Client: The target is an antibiotic biosynthesis monooxygenase from Rugamonas: MLLIANLHSHPHTADEVAATLCALAVTSRAEPGCLSYTVHRRRDQPDVFVVCELYRDQAACDAHLASPPLRQALARFETLLSAPPAIQMCDTISMPSPL

The starting antibody Fv, numbered sequentially along each chain, is: VH: EVQLVESGGGLVQPGRSLRLSCAASGFHFGSLDQHWVRQAPGKGLEWVSGIDVLLGDTGYADSVKGRFIISRDNAKNSLHLQMNSLRVEDTALYYCAKETYEPSPDDPDSVYEFVDVWGQGTTVTVSS VL: QSVLTQPPSVSGAPGQRVTISCTGSSSDIDQGDDVHWYQQLPGTAPKLLIYDNDHRPSGVPDRFSGSKSGTSASLAITGLQAEDEADYYCQSSDDNLNRLVFGGGTRLTVL

The predicted pose of the binder on its target:
Amino acid sequence: MLLIANLHSHPHTADEVAATLCALAVTSRAEPGCLSYTVHRRRDQPDVFVVCELYRDQAACDAHLASPPLRQALARFETLLSAPPAIQMCDTISMPSPL
Amino acid sequence: EVQLVESGGGLVQPGRSLRLSCAASGFHFGSLDQHWVRQAPGKGLEWVSGIDVLLGDTGYADSVKGRFIISRDNAKNSLHLQMNSLRVEDTALYYCAKETYEPSPDDPDSVYEFVDVWGQGTTVTVSS
Amino acid sequence: QSVLTQPPSVSGAPGQRVTISCTGSSSDIDQGDDVHWYQQLPGTAPKLLIYDNDHRPSGVPDRFSGSKSGTSASLAITGLQAEDEADYYCQSSDDNLNRLVFGGGTRLTVL
């Protein structure tokens, strides 16, 4: 299953949000059920971040959402973001291309 | 700084409805769990309802199940409590509260979870 | 059903030590793993005093301390001052019901 998160920083907190997300990517990829975790910064709005997360199943996604590293990052984001995170959960209906 | 401000309380007759609101400033509700907690006159704190911020899952005290509905409005950065079929026993000061997480220095795989911010409360009086 | 029991009241003289107990039922032993404490001064909202059994947030005097043993938690206040006269609540979470559980509260009187 796919989770897409959109995060808006303030202009002056963008680098801290980026660093926090990159650190979170390292710990998230170590989770047994996390298949992929990639952090992207929009080219047209560098204070907007897109996180693409792929989990084996709902239980793996729930384990991530309850995980201490994620919850700690969310507490930091309370003041670093200009808007609430926008989260979309999707079922994978096709085979993704291998890299 | 993080602040919570409740509104929407008042005097109503039994069986009527009220909608409470909690406006957040200094943070966005999309990050952490939020709760409604009430305190009847001269009584202790009673948990009423909670919402899991990430999944939108909701919980209710047995005394309010089926009558109260918690919801979040991300566009307005607000938490709400729709209170239907009000009873005299629902008379209380209603607080909005939020949780936070702190890193555990003793275990990098765990965090401390606790309620860190309360609003001032809004008074609901249910009386004939 | 989760229940936290506190004494209804405690008292002490200025400068003394008091403790406030918070006890879970035997069916709730695991749910009392992390206990939090709140101070409620008259006419005000609750304020966090101790989190996760024994941690003080910034701005809370070190004469307040918490501990936990088994199904019981304790708030200790040393060097009592008149300003400590308030209601004190313990709180835990009920993981089976995904809810907050409050104790009944303890009224502290400074004599």

Consultant: Every structure and binding outcome discussed here comes from computational prediction rather than measurement.

Client: The first trial combines VH H28→P, S31→F and V111→Y. What happens?

Consultant: The combination is computed to be unfavorable. In the starting design, VH H28 hydrogen-bonds to the backbone of target S82 and rests against S82, A83 and P84. VH S31 grazes target L74, and VH V111 sits against target P68 and Q72. Proline cannot provide histidine's side-chain hydrogen bond, but the variant has no reliable placement on the target, so no single substitution can be blamed.

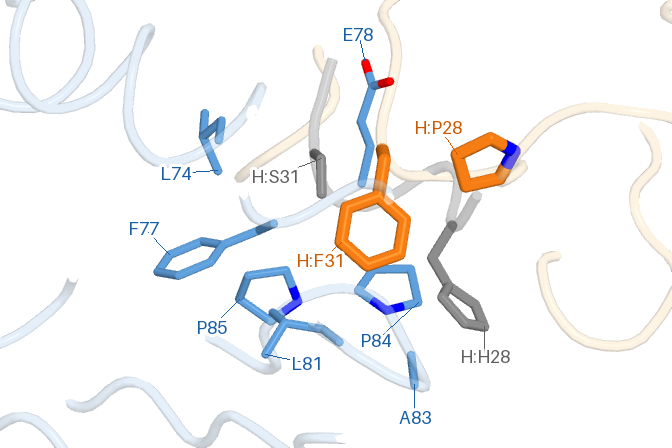
VH S31→F and H28→P near target L74, E78 and P84, with old side chains gray, new ones orange and target residues blue. These views use one predicted model apiece and draw its polar contacts as dashes; the text goes by what most predictions agree on, which may be fewer bonds.

Client: What about VH S31→F alone?

Consultant: It is predicted to bind more weakly. A small CDR-H1 serine at the edge of target L74 becomes a bulky ring, and the binding geometry is too uncertain to show why that hurts. The starting design remains the parent sequence.

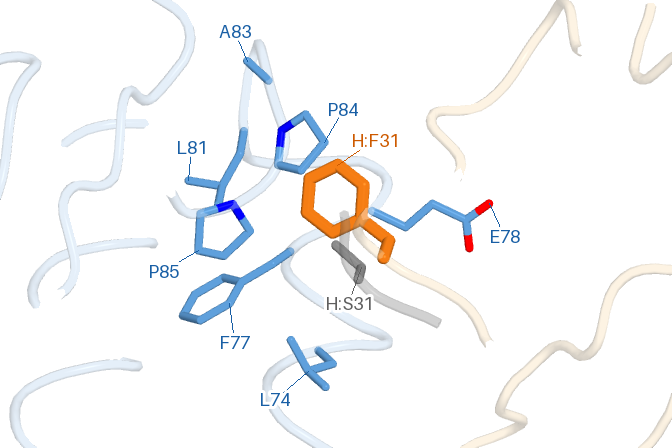
VH S31→F near target L74, F77, E78 and L81.

Client: And VH S31→F with Y101→I and S110→Y?

Consultant: This variant is predicted to bind more tightly and becomes the parent sequence. The binder shifts, and VH F31 lies against target F77, E78, L81, A83, P84 and P85, a largely nonpolar patch where a helix runs into a loop. In CDR-H3, I101 gives up the tyrosine's hydrogen bond to target R71 but touches R71, L74 and A75. VH Y110 forms a backbone hydrogen bond with target Q72, where serine only brushed P68.

VH L55 also gains target I87 and M89, while VH F27 and H28 lose some contacts. Since F31 is unfavorable alone, its fit here seems to depend on one or both CDR-H3 substitutions.

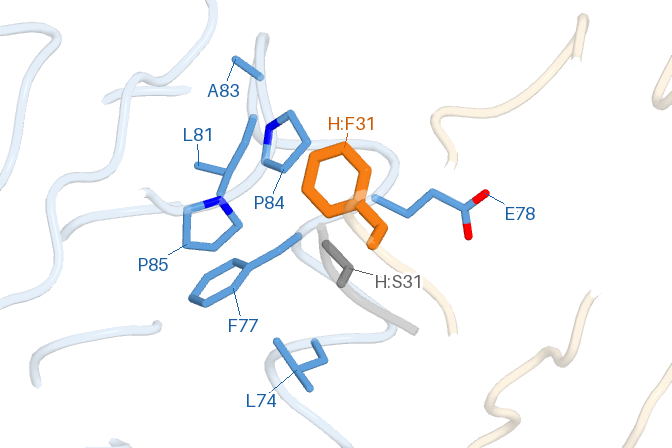
VH S31→F with target F77, E78, L81, A83, P84 and P85.

Client: What do VH V53→A, Y110→E and V111→P do?

Consultant: Together they are computed to be unfavorable. VH E110 loses the backbone hydrogen bond to target Q72, VH P111 keeps Q72 but leaves target R71, and VH A53 loses a faint touch on target L74. Those losses apparently outweigh the gains, which include a salt bridge between VH D33 and target R71.

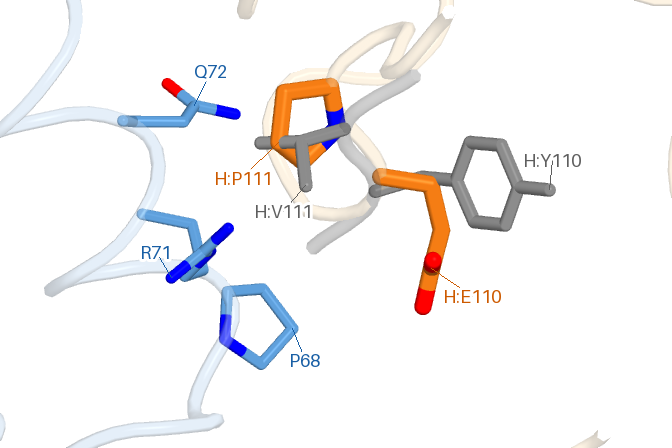
VH V111→P and Y110→E near target P68, R71 and Q72.

Client: How about VH L32→T, V53→G and P108→E?

Consultant: Predicted binding is about the same, so the parent sequence stays. VH L32 only skims target E78, and VH V53 only skims target R71 and L74, so little is lost when those contacts disappear. VH E108 keeps proline's backbone hydrogen bond to target Q72, which seems to tolerate either side chain.

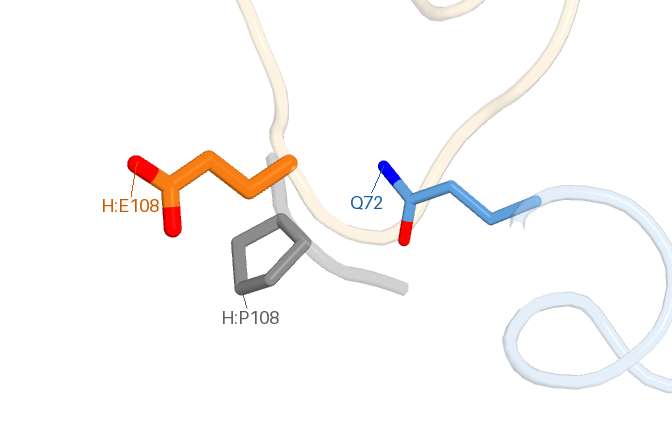
VH P108→E beside target Q72.

Client: What does VH V111→Y do by itself?

Consultant: It is predicted to weaken binding. This CDR-H3 valine sits against target R71 and Q72, whereas tyrosine meets P68 and R71, and VH L55 loses target I87. The larger ring may keep the binder from settling as well against the helix.

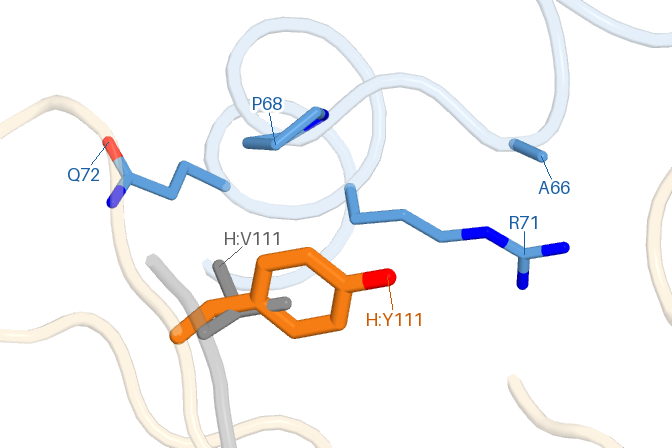
VH V111→Y near target A66, P68, R71 and Q72.

Client: What is the result of VH D33→I, I101→K and P108→Q?

Consultant: That set is computed to be strongly unfavorable. No dependable complex emerges, so only the old contacts offer clues. VH I101 lies against target R71, L74 and A75, and lysine would bring a positive charge beside that arginine and two nonpolar residues. This is a plausible cause, but the trial also alters VH D33, near target R71, and VH P108, at target Q72.

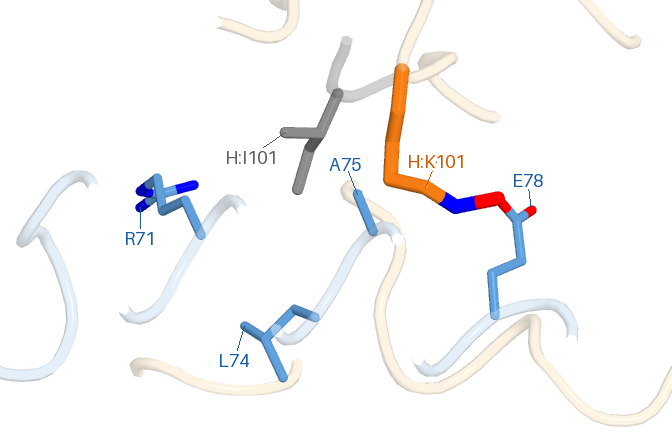
VH I101→K near target R71, L74, A75 and E78.

Client: And the single substitution VH D57→R?

Consultant: It is computed to be favorable and joins the parent sequence. The CDR-H2 aspartate has no lasting contact with the target, while arginine forms a salt bridge with target D62. A longer, positive side chain probably helps by reaching an acid that aspartate could only repel.

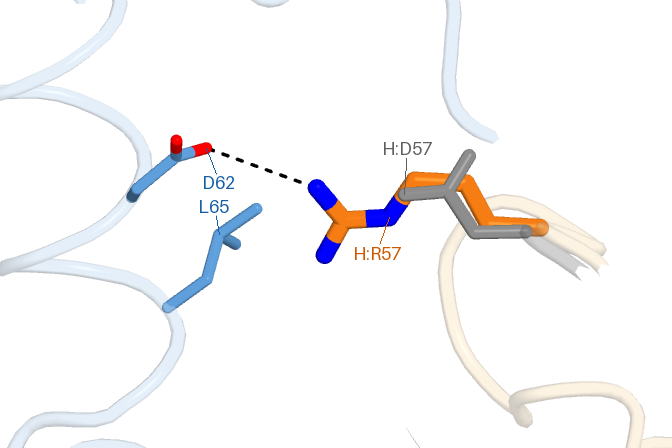
VH D57→R near target D62 and L65.

Client: What follows from VH E102→L, V111→Y and D116→G?

Consultant: The variant is predicted to bind more weakly. VH positions 102 and 116 make no consistent target contact before or after, and Y111 keeps target Q72 but loses R71. The binder shifts, and VH F31 leaves target F77, E78 and L81 for I87, while VH F27 picks up E78. Dislodging F31 may be the cost, though the substitution responsible is unclear.

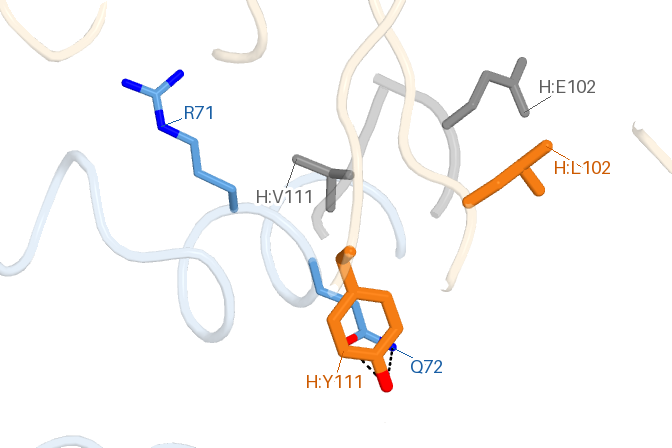
VH V111→Y and E102→L with target R71 and Q72.

Client: What about VH V111→Y alone, now that VH R57 is present?

Consultant: Again it is computed to be unfavorable. Tyrosine trades target Q72 for P68, and this time VH P103 loses target A75. The preference for valine holds with or without the new salt bridge.

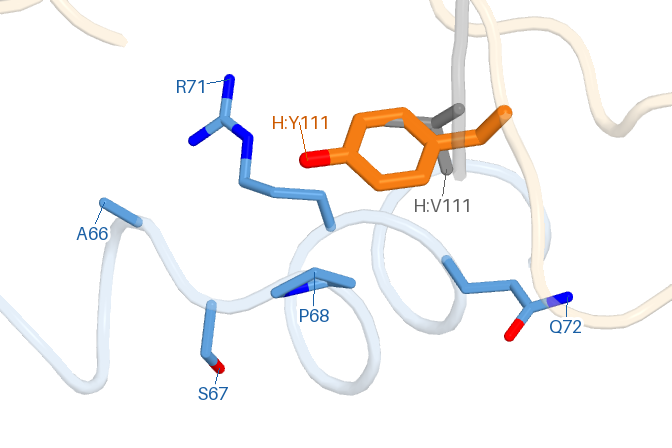
VH V111→Y near target S67, P68, R71 and Q72.

Client: How does VH E113→Y fare?

Consultant: It is predicted to bind far more weakly. This CDR-H3 glutamate forms a salt bridge with target R71, which neutral tyrosine cannot replace, and the variant cannot be placed with confidence. As the only substitution in the trial, it suggests that this charge pair is an important anchor.

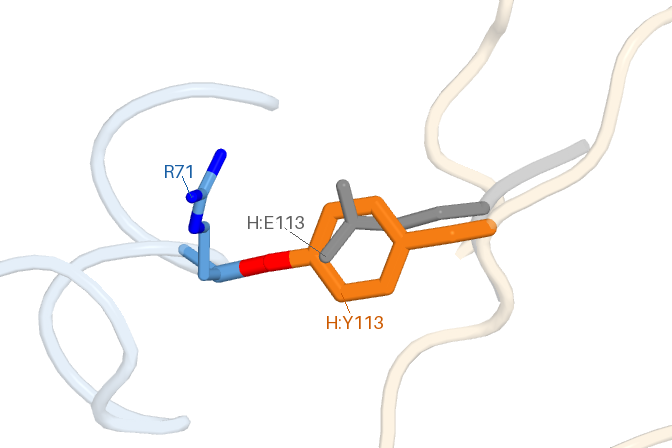
VH E113→Y beside target R71.

Client: And VH D107→Q?

Consultant: The computed effect is roughly neutral, and it is not carried forward. Neither side chain steadily engages the target from this CDR-H3 position. VH L54 loses its contact with target L65, at no evident cost.

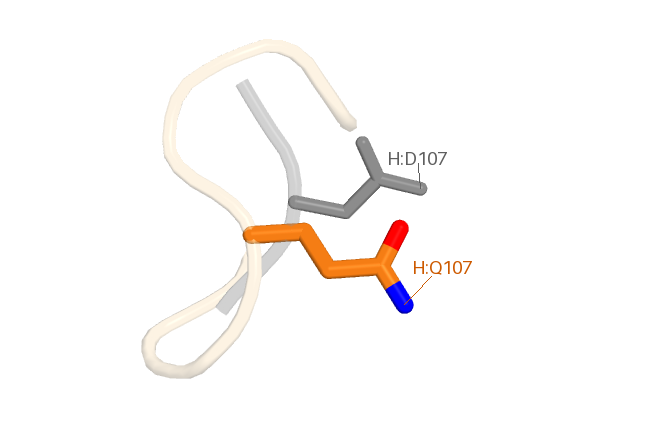
VH D107→Q, with no target residue close enough to draw.

Client: What if VH V111→Y comes with VL D33→N and S93→Y?

Consultant: Weaker binding is predicted. The VL positions, in CDR-L1 and CDR-L3, have no stable target contact in either form. VH Y111 again meets target P68 and R71 and gives up Q72, so the result resembles that of the tyrosine alone.

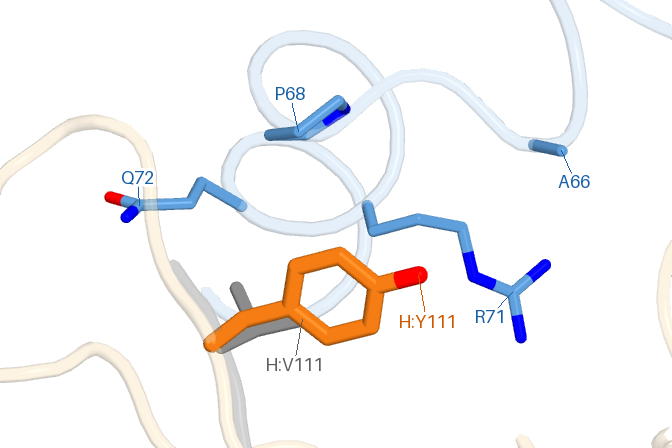
VH V111→Y with target A66, P68, R71 and Q72.

Client: What does VH V111→F give?

Consultant: It is computed to be strongly unfavorable. Phenylalanine keeps target R71 and Q72 and even adds A75, so the contacts do not explain the drop. Taken with the tyrosine trials, it suggests that an aromatic ring fits poorly here, with or without a hydroxyl.

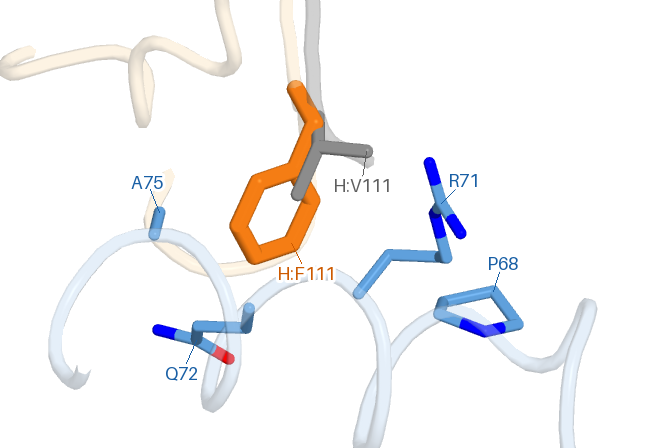
VH V111→F near target P68, R71, Q72 and A75.

Client: What about VH L32→P, D33→R and L54→I?

Consultant: This variant is predicted to bind more tightly, and all three substitutions are kept. VH position 32 exchanges a light touch on target E78 for one on R71. VH I54 retains target L74 but loses L65 and I87, and VH R33 puts a positive charge near target R71, which should repel. These direct contacts do not account for the gain.

The likelier explanation is nearby in CDR-H1. VH F29 now lies against target E78 and L81 and forms a backbone hydrogen bond with E78, while VH F31 releases target L81, A83 and P84. Proline may reshape the loop, but no variant separates its effect from the other two.

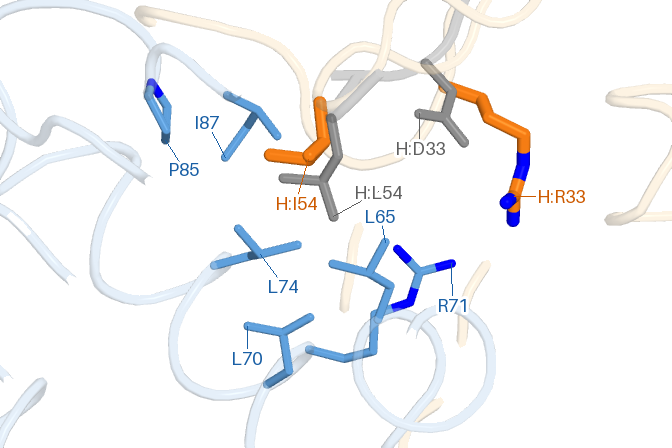
VH L54→I and D33→R near target L65, R71, L74 and I87.

Client: Which design is best overall?

Consultant: It is the one carrying VH S31→F, L32→P, D33→R, L54→I, D57→R, Y101→I and S110→Y. It is predicted to bind far more tightly than the start, with moderate confidence in the modelled interface.

Its sequence is: VH: EVQLVESGGGLVQPGRSLRLSCAASGFHFGFPRQHWVRQAPGKGLEWVSGIDVILGRTGYADSVKGRFIISRDNAKNSLHLQMNSLRVEDTALYYCAKETIEPSPDDPDYVYEFVDVWGQGTTVTVSS VL: QSVLTQPPSVSGAPGQRVTISCTGSSSDIDQGDDVHWYQQLPGTAPKLLIYDNDHRPSGVPDRFSGSKSGTSASLAITGLQAEDEADYYCQSSDDNLNRLVFGGGTRLTVL

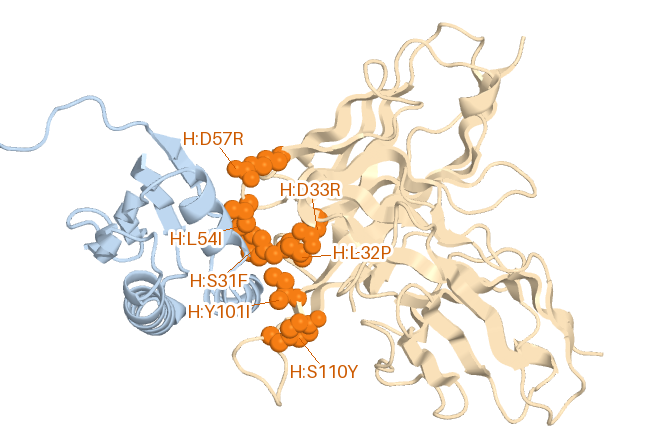
The whole final complex, with the target pale blue, the binder pale orange and side chains that differ from the start as orange spheres.

Client: So what does this target want from a binder?

Consultant: The predictions favor a largely nonpolar VH surface with well-placed charges. Aromatic VH F29 and F31 cover the target patch spanning L74, F77, L81 and A83 to P85, while VH residues 29 to 31 make backbone hydrogen bonds with target E78. Aliphatic VH I54 and I101 meet target L74, and VH L55 covers target L65, I87 and M89. The favored charges are an acid at VH 113 for target R71 and an arginine at VH 57 for target D62.

The predictions also favor keeping a compact valine at VH 111, against target P68, R71 and Q72. They argue against aromatic rings there, against losing the acid at VH 113 and, less certainly, against lysine at VH 101. Substitutions are best judged in context, since VH F31 is unfavorable alone yet belongs to a favorable set with VH I101 and Y110.